The target was a flavin-nucleotide-binding protein from Pseudonocardiaceae: MTPTIEIQNITEAECLGLMRSQPVGRLVFTENALPAIRPVNYLLDGRDIIVRASQETWISRLDGSVIAFEVDQIDPRSHTGWSVVVLGKAEFVTDIDQLVRLSDPNHRPWAPGRHDRCMRLRAAEITGRRLALAG

The starting binder was a 120-residue nanobody: QVQLQESGGGLVQPGGSLRLSCTASESISSFEIVGWYRQISGKERELVARINTSDGSTDYSDSVKGRFTITRDNTKNTVYLQMNSLKRGDTAVYYCNAFRSYNGGYELIWGQGTQVTVSS

Predicted structure:
């Protein structure tokens, strides 16, 4: 433990801004009664997390579950940076209006064509921490 | 790969009319929804009009209702957007879009877009 590191809570608005700088985060969920953590490419849609549902069964089994998502950027030398956690309910996106918006060329890798379904983590709570050097 | 090709855009005065066409490289009846979206400069793409290919029902955004009409011609694999009483606020790039679902996923195709400019 380094007593010179100070942990500061940050606002939801700052959390959302920080998340846009990191294209990979981690889904945290329960699989076979055990904790599981898997890296995923994601998009941020408003305050919600969008992840492509692969044809792999683990993402499909998350539909309807309350899960977490975490993303961070921490400098291993200074031990400073930030971490954001999103808690919420995972749901498949079935609404055509949402699918059309997500297929807009500005939403890579969601380019037009054939897709697996995508999953929305509906954010219930967004919390963030900044790790800073204390005086 | 399925392709959509728009045509019919151009420069028109306020109060004028244009007819946009969207031709698909395969049968448009194979898609569940075909329609038109537009992108006004500085904004996200928004729905203009769409048609359900199974029952022919249509959906229009409030901003164009009563002025625009979407129709289709299955024999030509073409969907049309008749735009009447055009306003300066209708200036945008217009995109054709087609959607279909299948077991385990969906397919969603955009055209390249056609510019509509309403200016005196």
């Amino acid at each position: 433990m380094t007593p010179t590191i100070e942990i500061q809570n940050i606002t939801e608005a700052e959390c959302l801004g920080l998340m846009r700088s990191q294209p990979v985060g981690r889904l945290v969920f329960t699989e076979n009664a055990l904790p599981a953590i898997r890296p995923v490419n994601y998009l941020l849609d408003g305050r919600d997390i969008i992840v492509r549902a692969s044809q792999e069964t683990w993402i499909s089994r998350l539909d309807g579950s309350v899960i977490a998502f975490e993303v961070d950027q921490i400098d291993p030398r200074s031990h400073t940076g930030w971490s954001v956690v999103v808690l919420g309910k995972a749901e498949f996106v079935t609404d055509i209006d949402q699918l059309v918006r997500l297929s807009d060329p500005n939403h890579r890798p969601w380019a037009p064509g054939r897709h697996d379904r995508c999953m929305r983590l509906r954010a219930a709570e967004i919390t963030g921490r900044r790790l800073a050097l204390a005086g | 790969q399925v392709q959509l090709q728009e045509s019919g855009g151009g420069l028109v005065q306020p109060g004028g009319s244009l007819r946009l066409s969207c031709t698909a490289s395969e049968s448009i009846s194979s898609f569940e929804i075909v329609g038109w979206y537009r992108q006004i400069s500085g904004k996200e793409r928004e729905l203009v009009a769409r048609i359900n290919t199974s029952d022919g029902s249509t959906d229009y955004s409030d901003s164009v209702k009563g002025r625009f009409t979407i129709t289709r011609d299955n024999t030509k694999n073409t969907v049309y957007l008749q735009m009447n009483s055009l306003k300066r606020g209708d200036t945008a790039v217009y995109y054709c879009n087609a959607f279909r679902s299948y077991n385990g996923g969906y397919e969603l195709i955009w055209g390249q877009g056609t510019q509509v400019t309403v200016s005196s």

Residues are numbered sequentially along each chain, with no antibody numbering scheme. All structures and effects described here were computed, not measured.

The nanobody sat against a target helix bearing I96, D97, L99, V100 and S103, and against the stretch from P112 to D116, where a loop runs into a strand. Binder I33 in CDR1 and F99 in CDR3 met target I96, while framework residues Y37 and W110 rested on V100. Binder R50 in CDR2 formed a salt bridge with target D97, and framework R45 formed another with D104. CDR3 residues 106 to 108 ran along the target's loop.

## G105Y and L108M

The first variant, G105->Y + L108->M, changed two CDR3 residues. G105 only grazed target H115, D116 and R117. L108 lay against L99, V100 and S103 and made a backbone hydrogen bond with G113.

Predicted affinity stood above that of the starting design, and this variant became the parent sequence. Y105 packed on target H115 and R117, M108 kept L99 and V100 but lost the other contacts, and binder Y106 gained a backbone hydrogen bond with target D116. The new ring plausibly covered surface that glycine left bare, though the two substitutions cannot be credited separately.

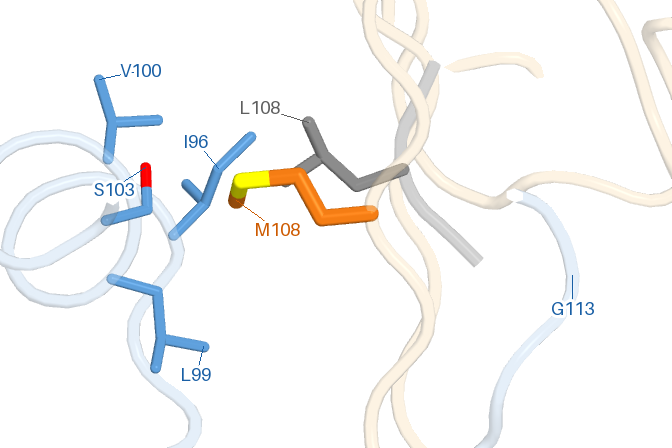
L108->M near target L99, V100, S103 and G113, with the old side chain gray, the new one orange and target residues blue. Throughout, dashed lines are the polar contacts of just the one model drawn; the text goes by what most predictions agree on, which may be fewer bonds.

## I109V

I109->V shortened a CDR3 side chain that rested on target P112.

The predicted binding outlook was neutral, and the parent sequence stayed. V109 made no lasting contact with the target, suggesting that the proline contact was worth little.

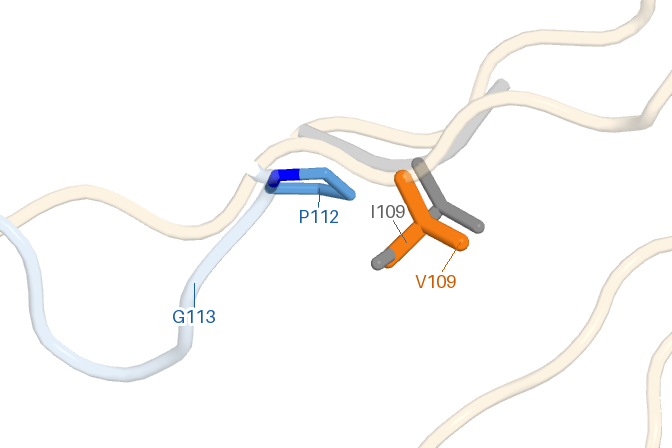
I109->V beside target P112 and G113.

## R50Y and Y105N

R50->Y + Y105->N replaced the CDR2 arginine paired with target D97 and the CDR3 tyrosine lying on H115 and R117.

The complex showed severely impaired binding in the prediction, and the variant was dropped. It could not be placed reliably on the target. Tyrosine cannot form a salt bridge and asparagine offers much less surface than a ring, so either loss could have been responsible.

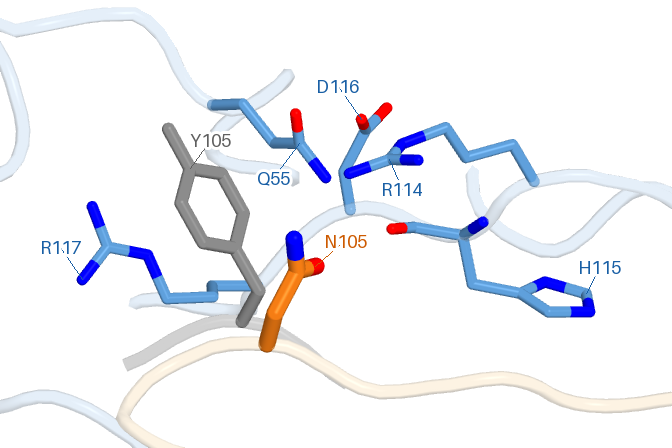
Y105->N with target Q55 and R114 through R117.

## F99M and Y106F

F99->M + Y106->F altered two CDR3 aromatics. Binder F99 packed on target I96 and L99. Y106 touched L99, D116, R117 and C118, besides its backbone bond to D116.

The modelled grip loosened sharply, leaving the parent sequence in place. No dependable pose emerged. A flexible methionine may have covered the helix less well than a flat ring, or the tyrosine hydroxyl may have mattered.

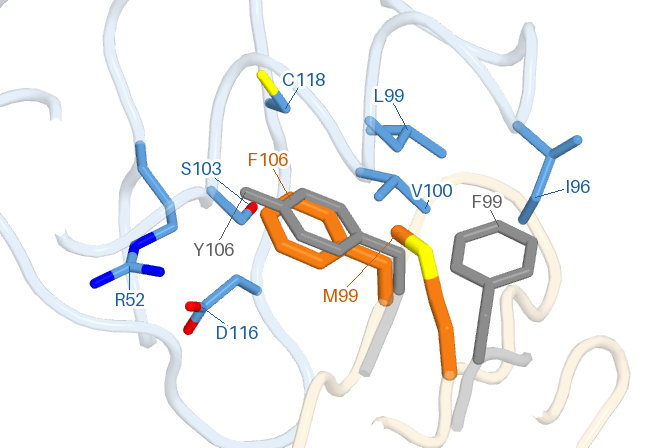
F99->M + Y106->F near target I96, L99, D116 and C118.

## E107K and M108E

In CDR3, E107->K + M108->E reversed the charge of a glutamate that lay against and hydrogen-bonded to target H115, and replaced the methionine on L99 and V100.

The computed verdict was a large impairment, and neither substitution was kept. The binding mode was uncertain. A carboxylate against two aliphatic side chains would be costly to desolvate, and the lysine might have been unwelcome near target R114.

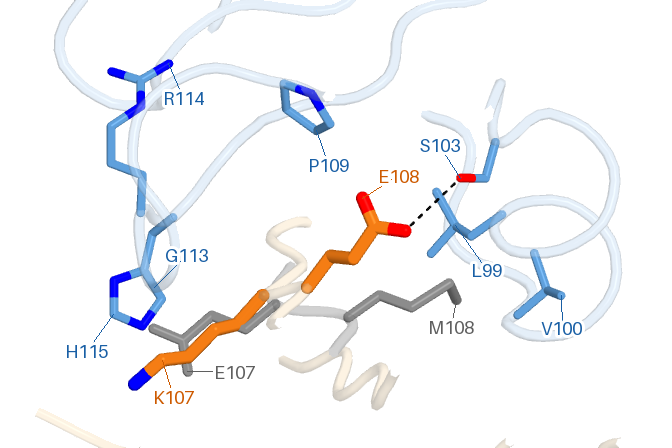
E107->K + M108->E near target L99, V100, R114 and H115.

## S101D

S101->D put a negative charge on a CDR3 residue that just brushed target T94.

Predicted affinity fell below that of the parent sequence, which was retained. D101 had no consistent partner, while binder Y106 gained a backbone hydrogen bond with target H115. These contacts did not explain the loss, although an unpaired charge at the interface could have contributed.

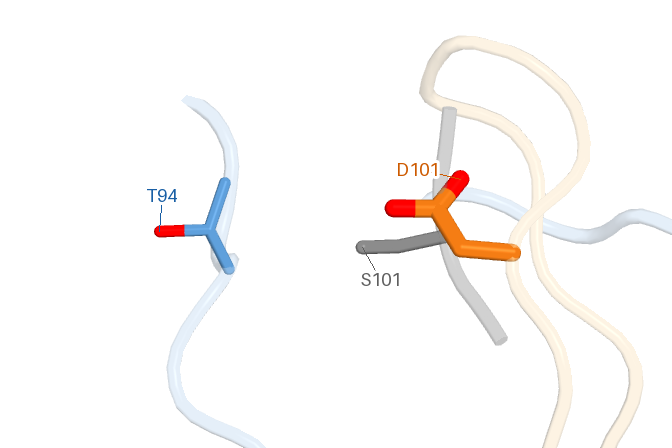
S101->D beside target T94.

## F99M and E107L

F99->M + E107->L removed the CDR3 ring on target I96 and L99, along with the carboxylate that engaged H115.

The predicted outlook was negative, and the variant was set aside. Its pose was too uncertain to interpret. Both variants carrying M99 had now lost ground, which hinted that the ring mattered, but each had a second substitution.

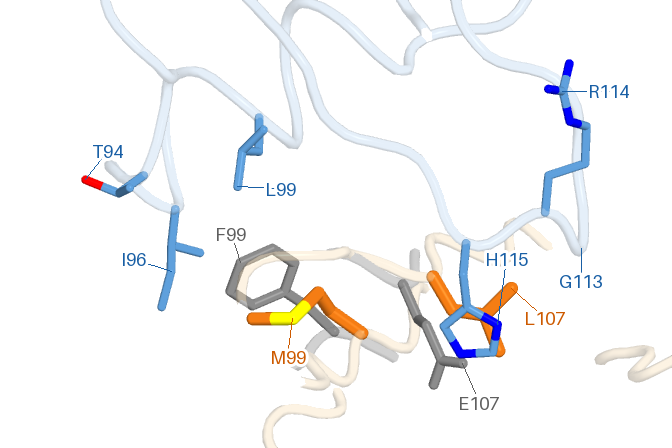
F99->M + E107->L near target I96, L99, R114 and H115.

## I109K

I109->K placed a long, charged side chain at the CDR3 position touching target P112.

Modelled binding was essentially unchanged, as was the parent sequence. Like valine, lysine found no stable target contact. That two such different residues were tolerated suggested a peripheral position.

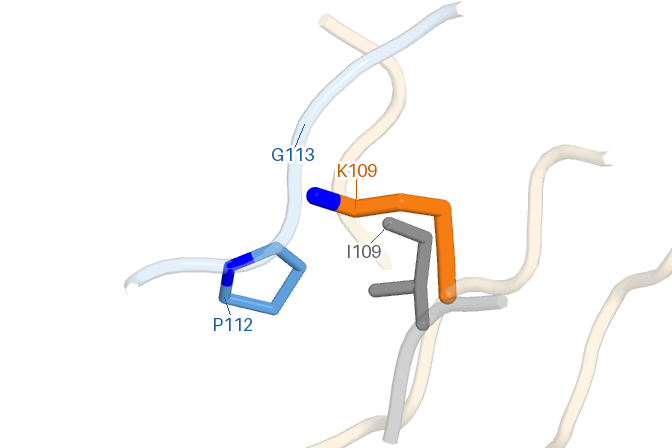
I109->K beside target P112 and G113.

## G104L

G104->L added a side chain to a CDR3 glycine whose only contact was a backbone hydrogen bond to target R117.

The predicted grip tightened, and this variant became the parent sequence. L104 gave up that bond and packed on target S60, D63 and F92, where a helix, a loop and a strand come together. As a lone substitution it earned the credit, probably by burying nonpolar surface against the F92 ring and extending the interface.

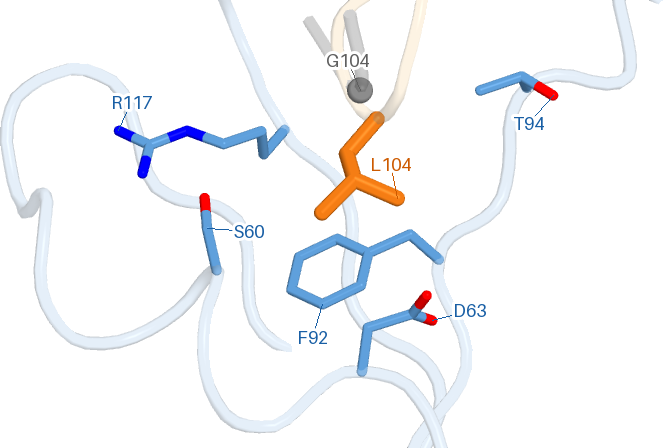
G104->L among target S60, D63, F92, T94 and R117.

## I33W and E107N

I33->W + E107->N enlarged the CDR1 residue on target I96 and neutralized the CDR3 glutamate, which in the current parent only grazed R114.

The computed verdict was improvement, and both substitutions passed into the parent sequence. W33 still packed on I96, and N107 still barely reached R114. A broad indole might cover I96 more fully, but the unchanged partners neither explained the gain nor showed which substitution produced it.

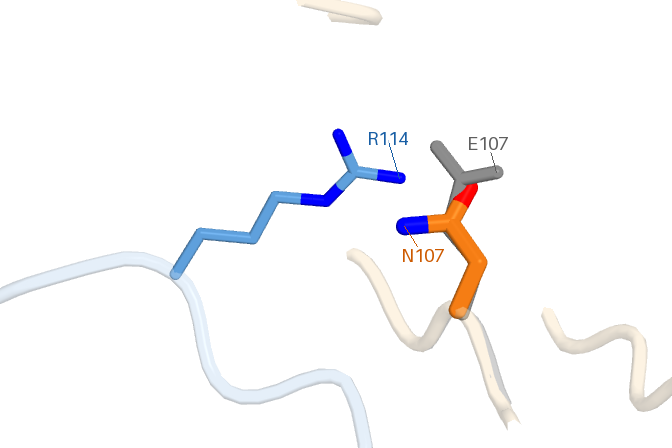
E107->N beside target R114.

## R50Y and Y106N

R50->Y + Y106->N took away the CDR2 arginine, now packing on target I96 as well as pairing with D97, and the CDR3 ring that touched L99 and the D116 to C118 strand.

Predicted affinity stood far below that of the parent sequence, so the variant was discarded. No trustworthy pose was found. Asparagine was probably too small and polar to span helix and strand as tyrosine had. Both variants with Y50 had also fared very poorly, consistent with a need for the salt bridge, though neither isolated it.

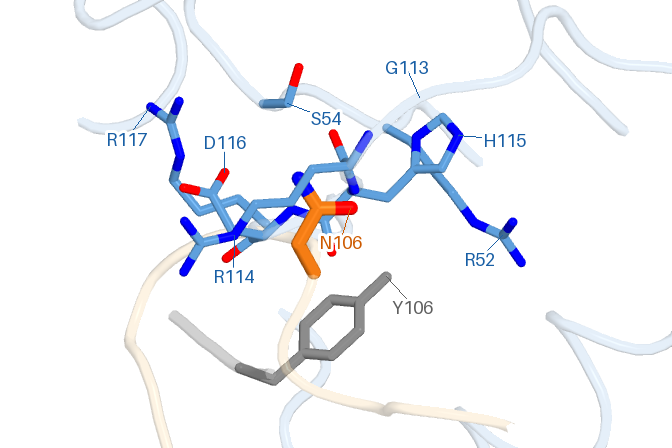
Y106->N, with the variant laid onto the earlier design's pose, near target R52, S54 and G113 through R117.

## L104K and Y106F

L104->K + Y106->F charged the CDR3 residue on target S60, D63 and F92, and removed the hydroxyl from the ring on L99 and D116 to C118.

The predicted outlook was negative, and the parent sequence held. K104 formed a salt bridge with D63 and kept F92 but lost S60, while F106 retained all of the tyrosine's contacts. The ion pair may not have repaid the cost of partly burying a charge. The missing hydroxyl remained a suspect too, since both F106 variants had declined.

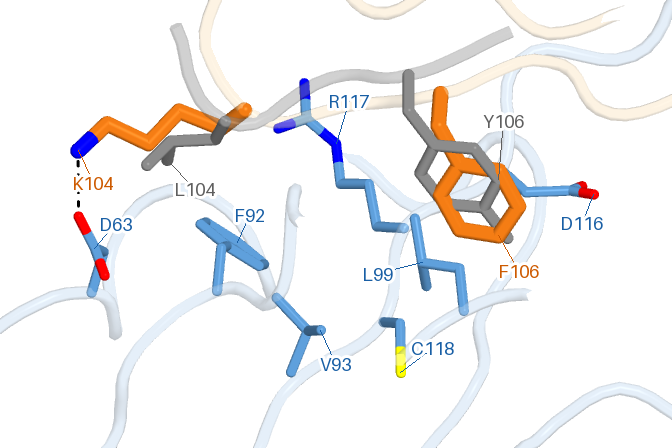
L104->K + Y106->F near target D63, F92, L99 and D116 through C118.

## S101F and L104N

S101->F + L104->N swapped a small CDR3 serine, by now packed on target T94, for a ring, and made the leucine on S60, D63 and F92 polar.

Binding was predicted to be greatly impaired, and the variant went no further. F101 scarcely touched T94, and N104 left all three of the leucine's partners and only skimmed D116 and R117. Loss of that patch was a likely cause, though the bulky ring may also have displaced the loop.

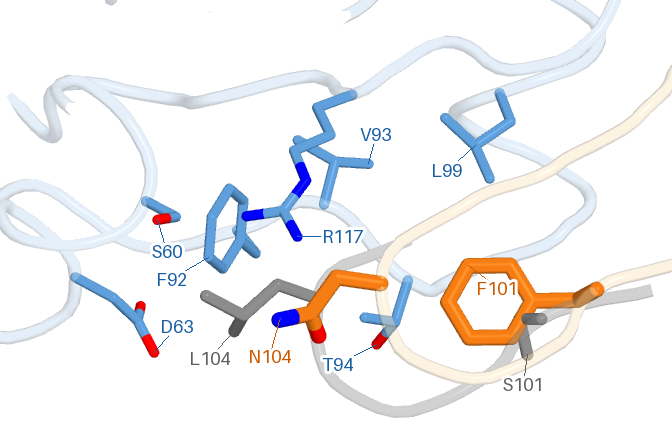
S101->F + L104->N near target S60, D63, F92, T94 and R117.

## L104F and N107F

L104->F + N107->F introduced two rings into CDR3, replacing the leucine on target S60, D63 and F92 and the asparagine that grazed R114.

The modelled grip loosened greatly, and the parent sequence was kept. F104 touched D63, F92 and R117 but not S60, and F107 packed on G113 and R114. Both rings found partners, so the contacts alone did not account for the drop. Either may have been too bulky for the loop to sit as before.

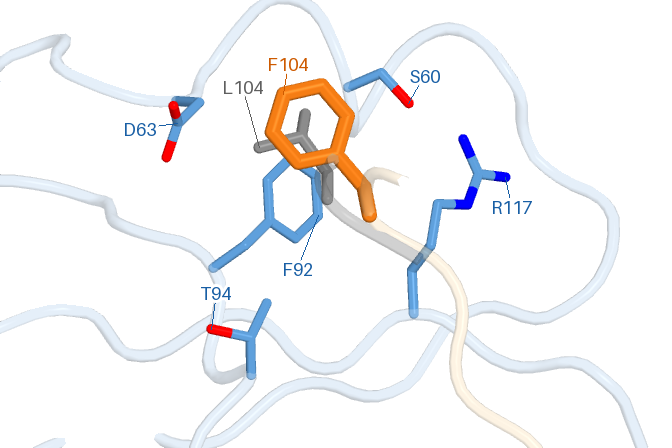
L104->F among target S60, D63, F92, T94 and R117.

## Y105I

Y105->I exchanged the CDR3 ring, which now packed only on target R117, for a branched aliphatic side chain.

The computed verdict was impairment, so tyrosine stayed. I105 touched both H115 and R117, yet the extra partner did not make up for the change. An aromatic face can form a cation–π interaction with arginine, which isoleucine cannot, and this may have been the difference.

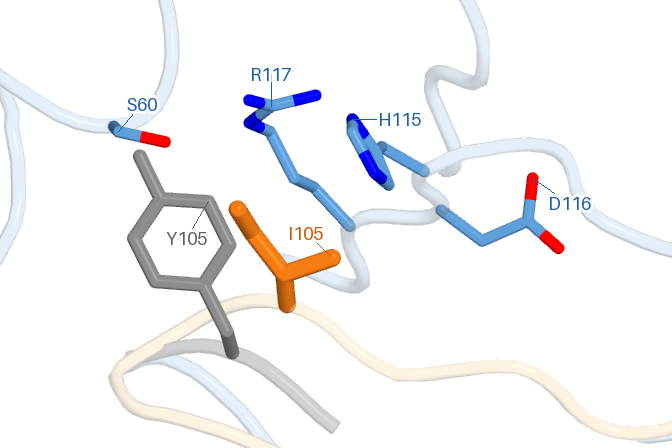
Y105->I near target S60, H115, D116 and R117.

## Y105Q

Y105->Q put a flexible amide in place of the same ring on target R117.

Predicted affinity stood below that of the parent sequence, which again remained. Q105 still lay against R117. With both an aliphatic and a polar replacement falling short, the preference appeared to be for tyrosine's ring rather than for contact alone.

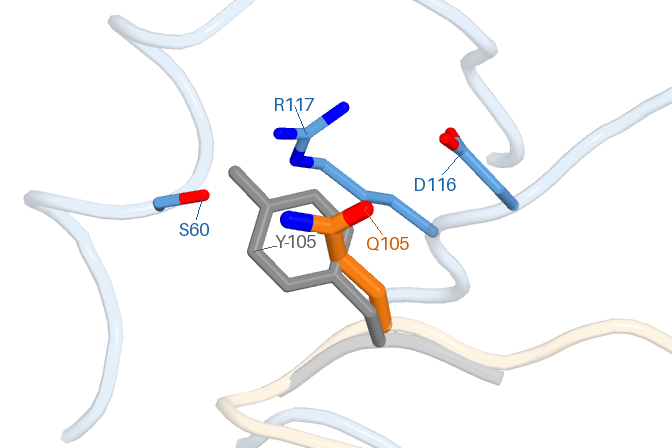
Y105->Q near target S60, D116 and R117.

## S54A

S54->A removed a hydroxyl from a CDR2 residue with no regular target contact.

The predicted outlook was neutral, and the substitution was not carried forward. A54 also stayed clear of the target, as expected for a position outside the interface.

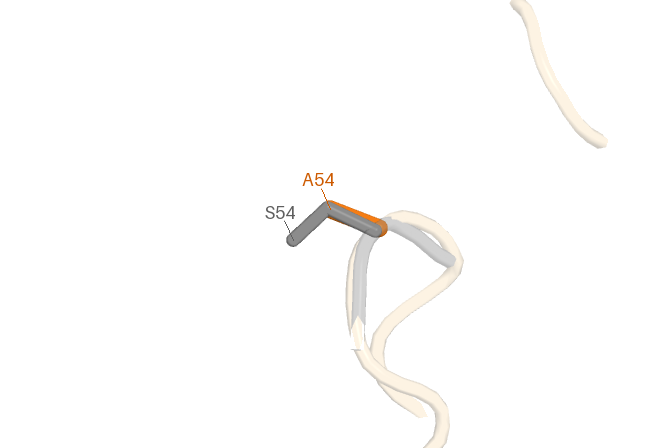
S54->A, with no target residue close enough to be drawn.

## The resulting design

The best design overall carried I33->W + G104->L + G105->Y + E107->N + L108->M. It was predicted to bind far better than the starting nanobody, with moderate confidence in the modelled interface.

Its sequence was: QVQLQESGGGLVQPGGSLRLSCTASESISSFEWVGWYRQISGKERELVARINTSDGSTDYSDSVKGRFTITRDNTKNTVYLQMNSLKRGDTAVYYCNAFRSYNLYYNMIWGQGTQVTVSS

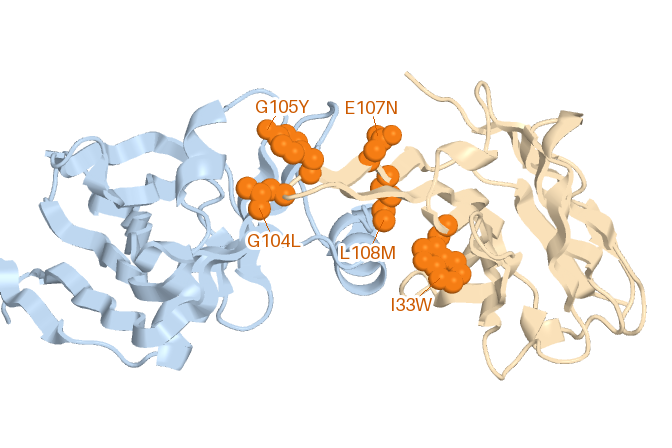
The whole final complex, with the target pale blue, the binder pale orange and side chains that differ from the start shown as orange spheres.

## What the target wants

The predictions favored a hydrophobic cover for the target helix, with binder W33 and F99 on I96, F99 and M108 on L99, and Y37, M108 and W110 on V100. Beside it, binder R50 paired with target D97. In CDR3 they favored leucine at 104 against target S60, D63 and F92, tyrosine at 105 against R117, and tyrosine at 106 spanning L99 and the strand, its backbone bonded to D116. Binder 101 did best as a small, neutral serine, asparagine sufficed at 107, and positions 54 and 109 tolerated the substitutions tried.

The clearest things to avoid were aspartate at binder 101 and isoleucine or glutamine at 105, each unfavorable by itself. With less certainty, since these came in pairs, the predictions also disfavored replacing R50, F99 or Y106, putting a charge at 108, using a polar, charged or aromatic residue at 104, and placing a ring at 101 or lysine, leucine or phenylalanine at 107.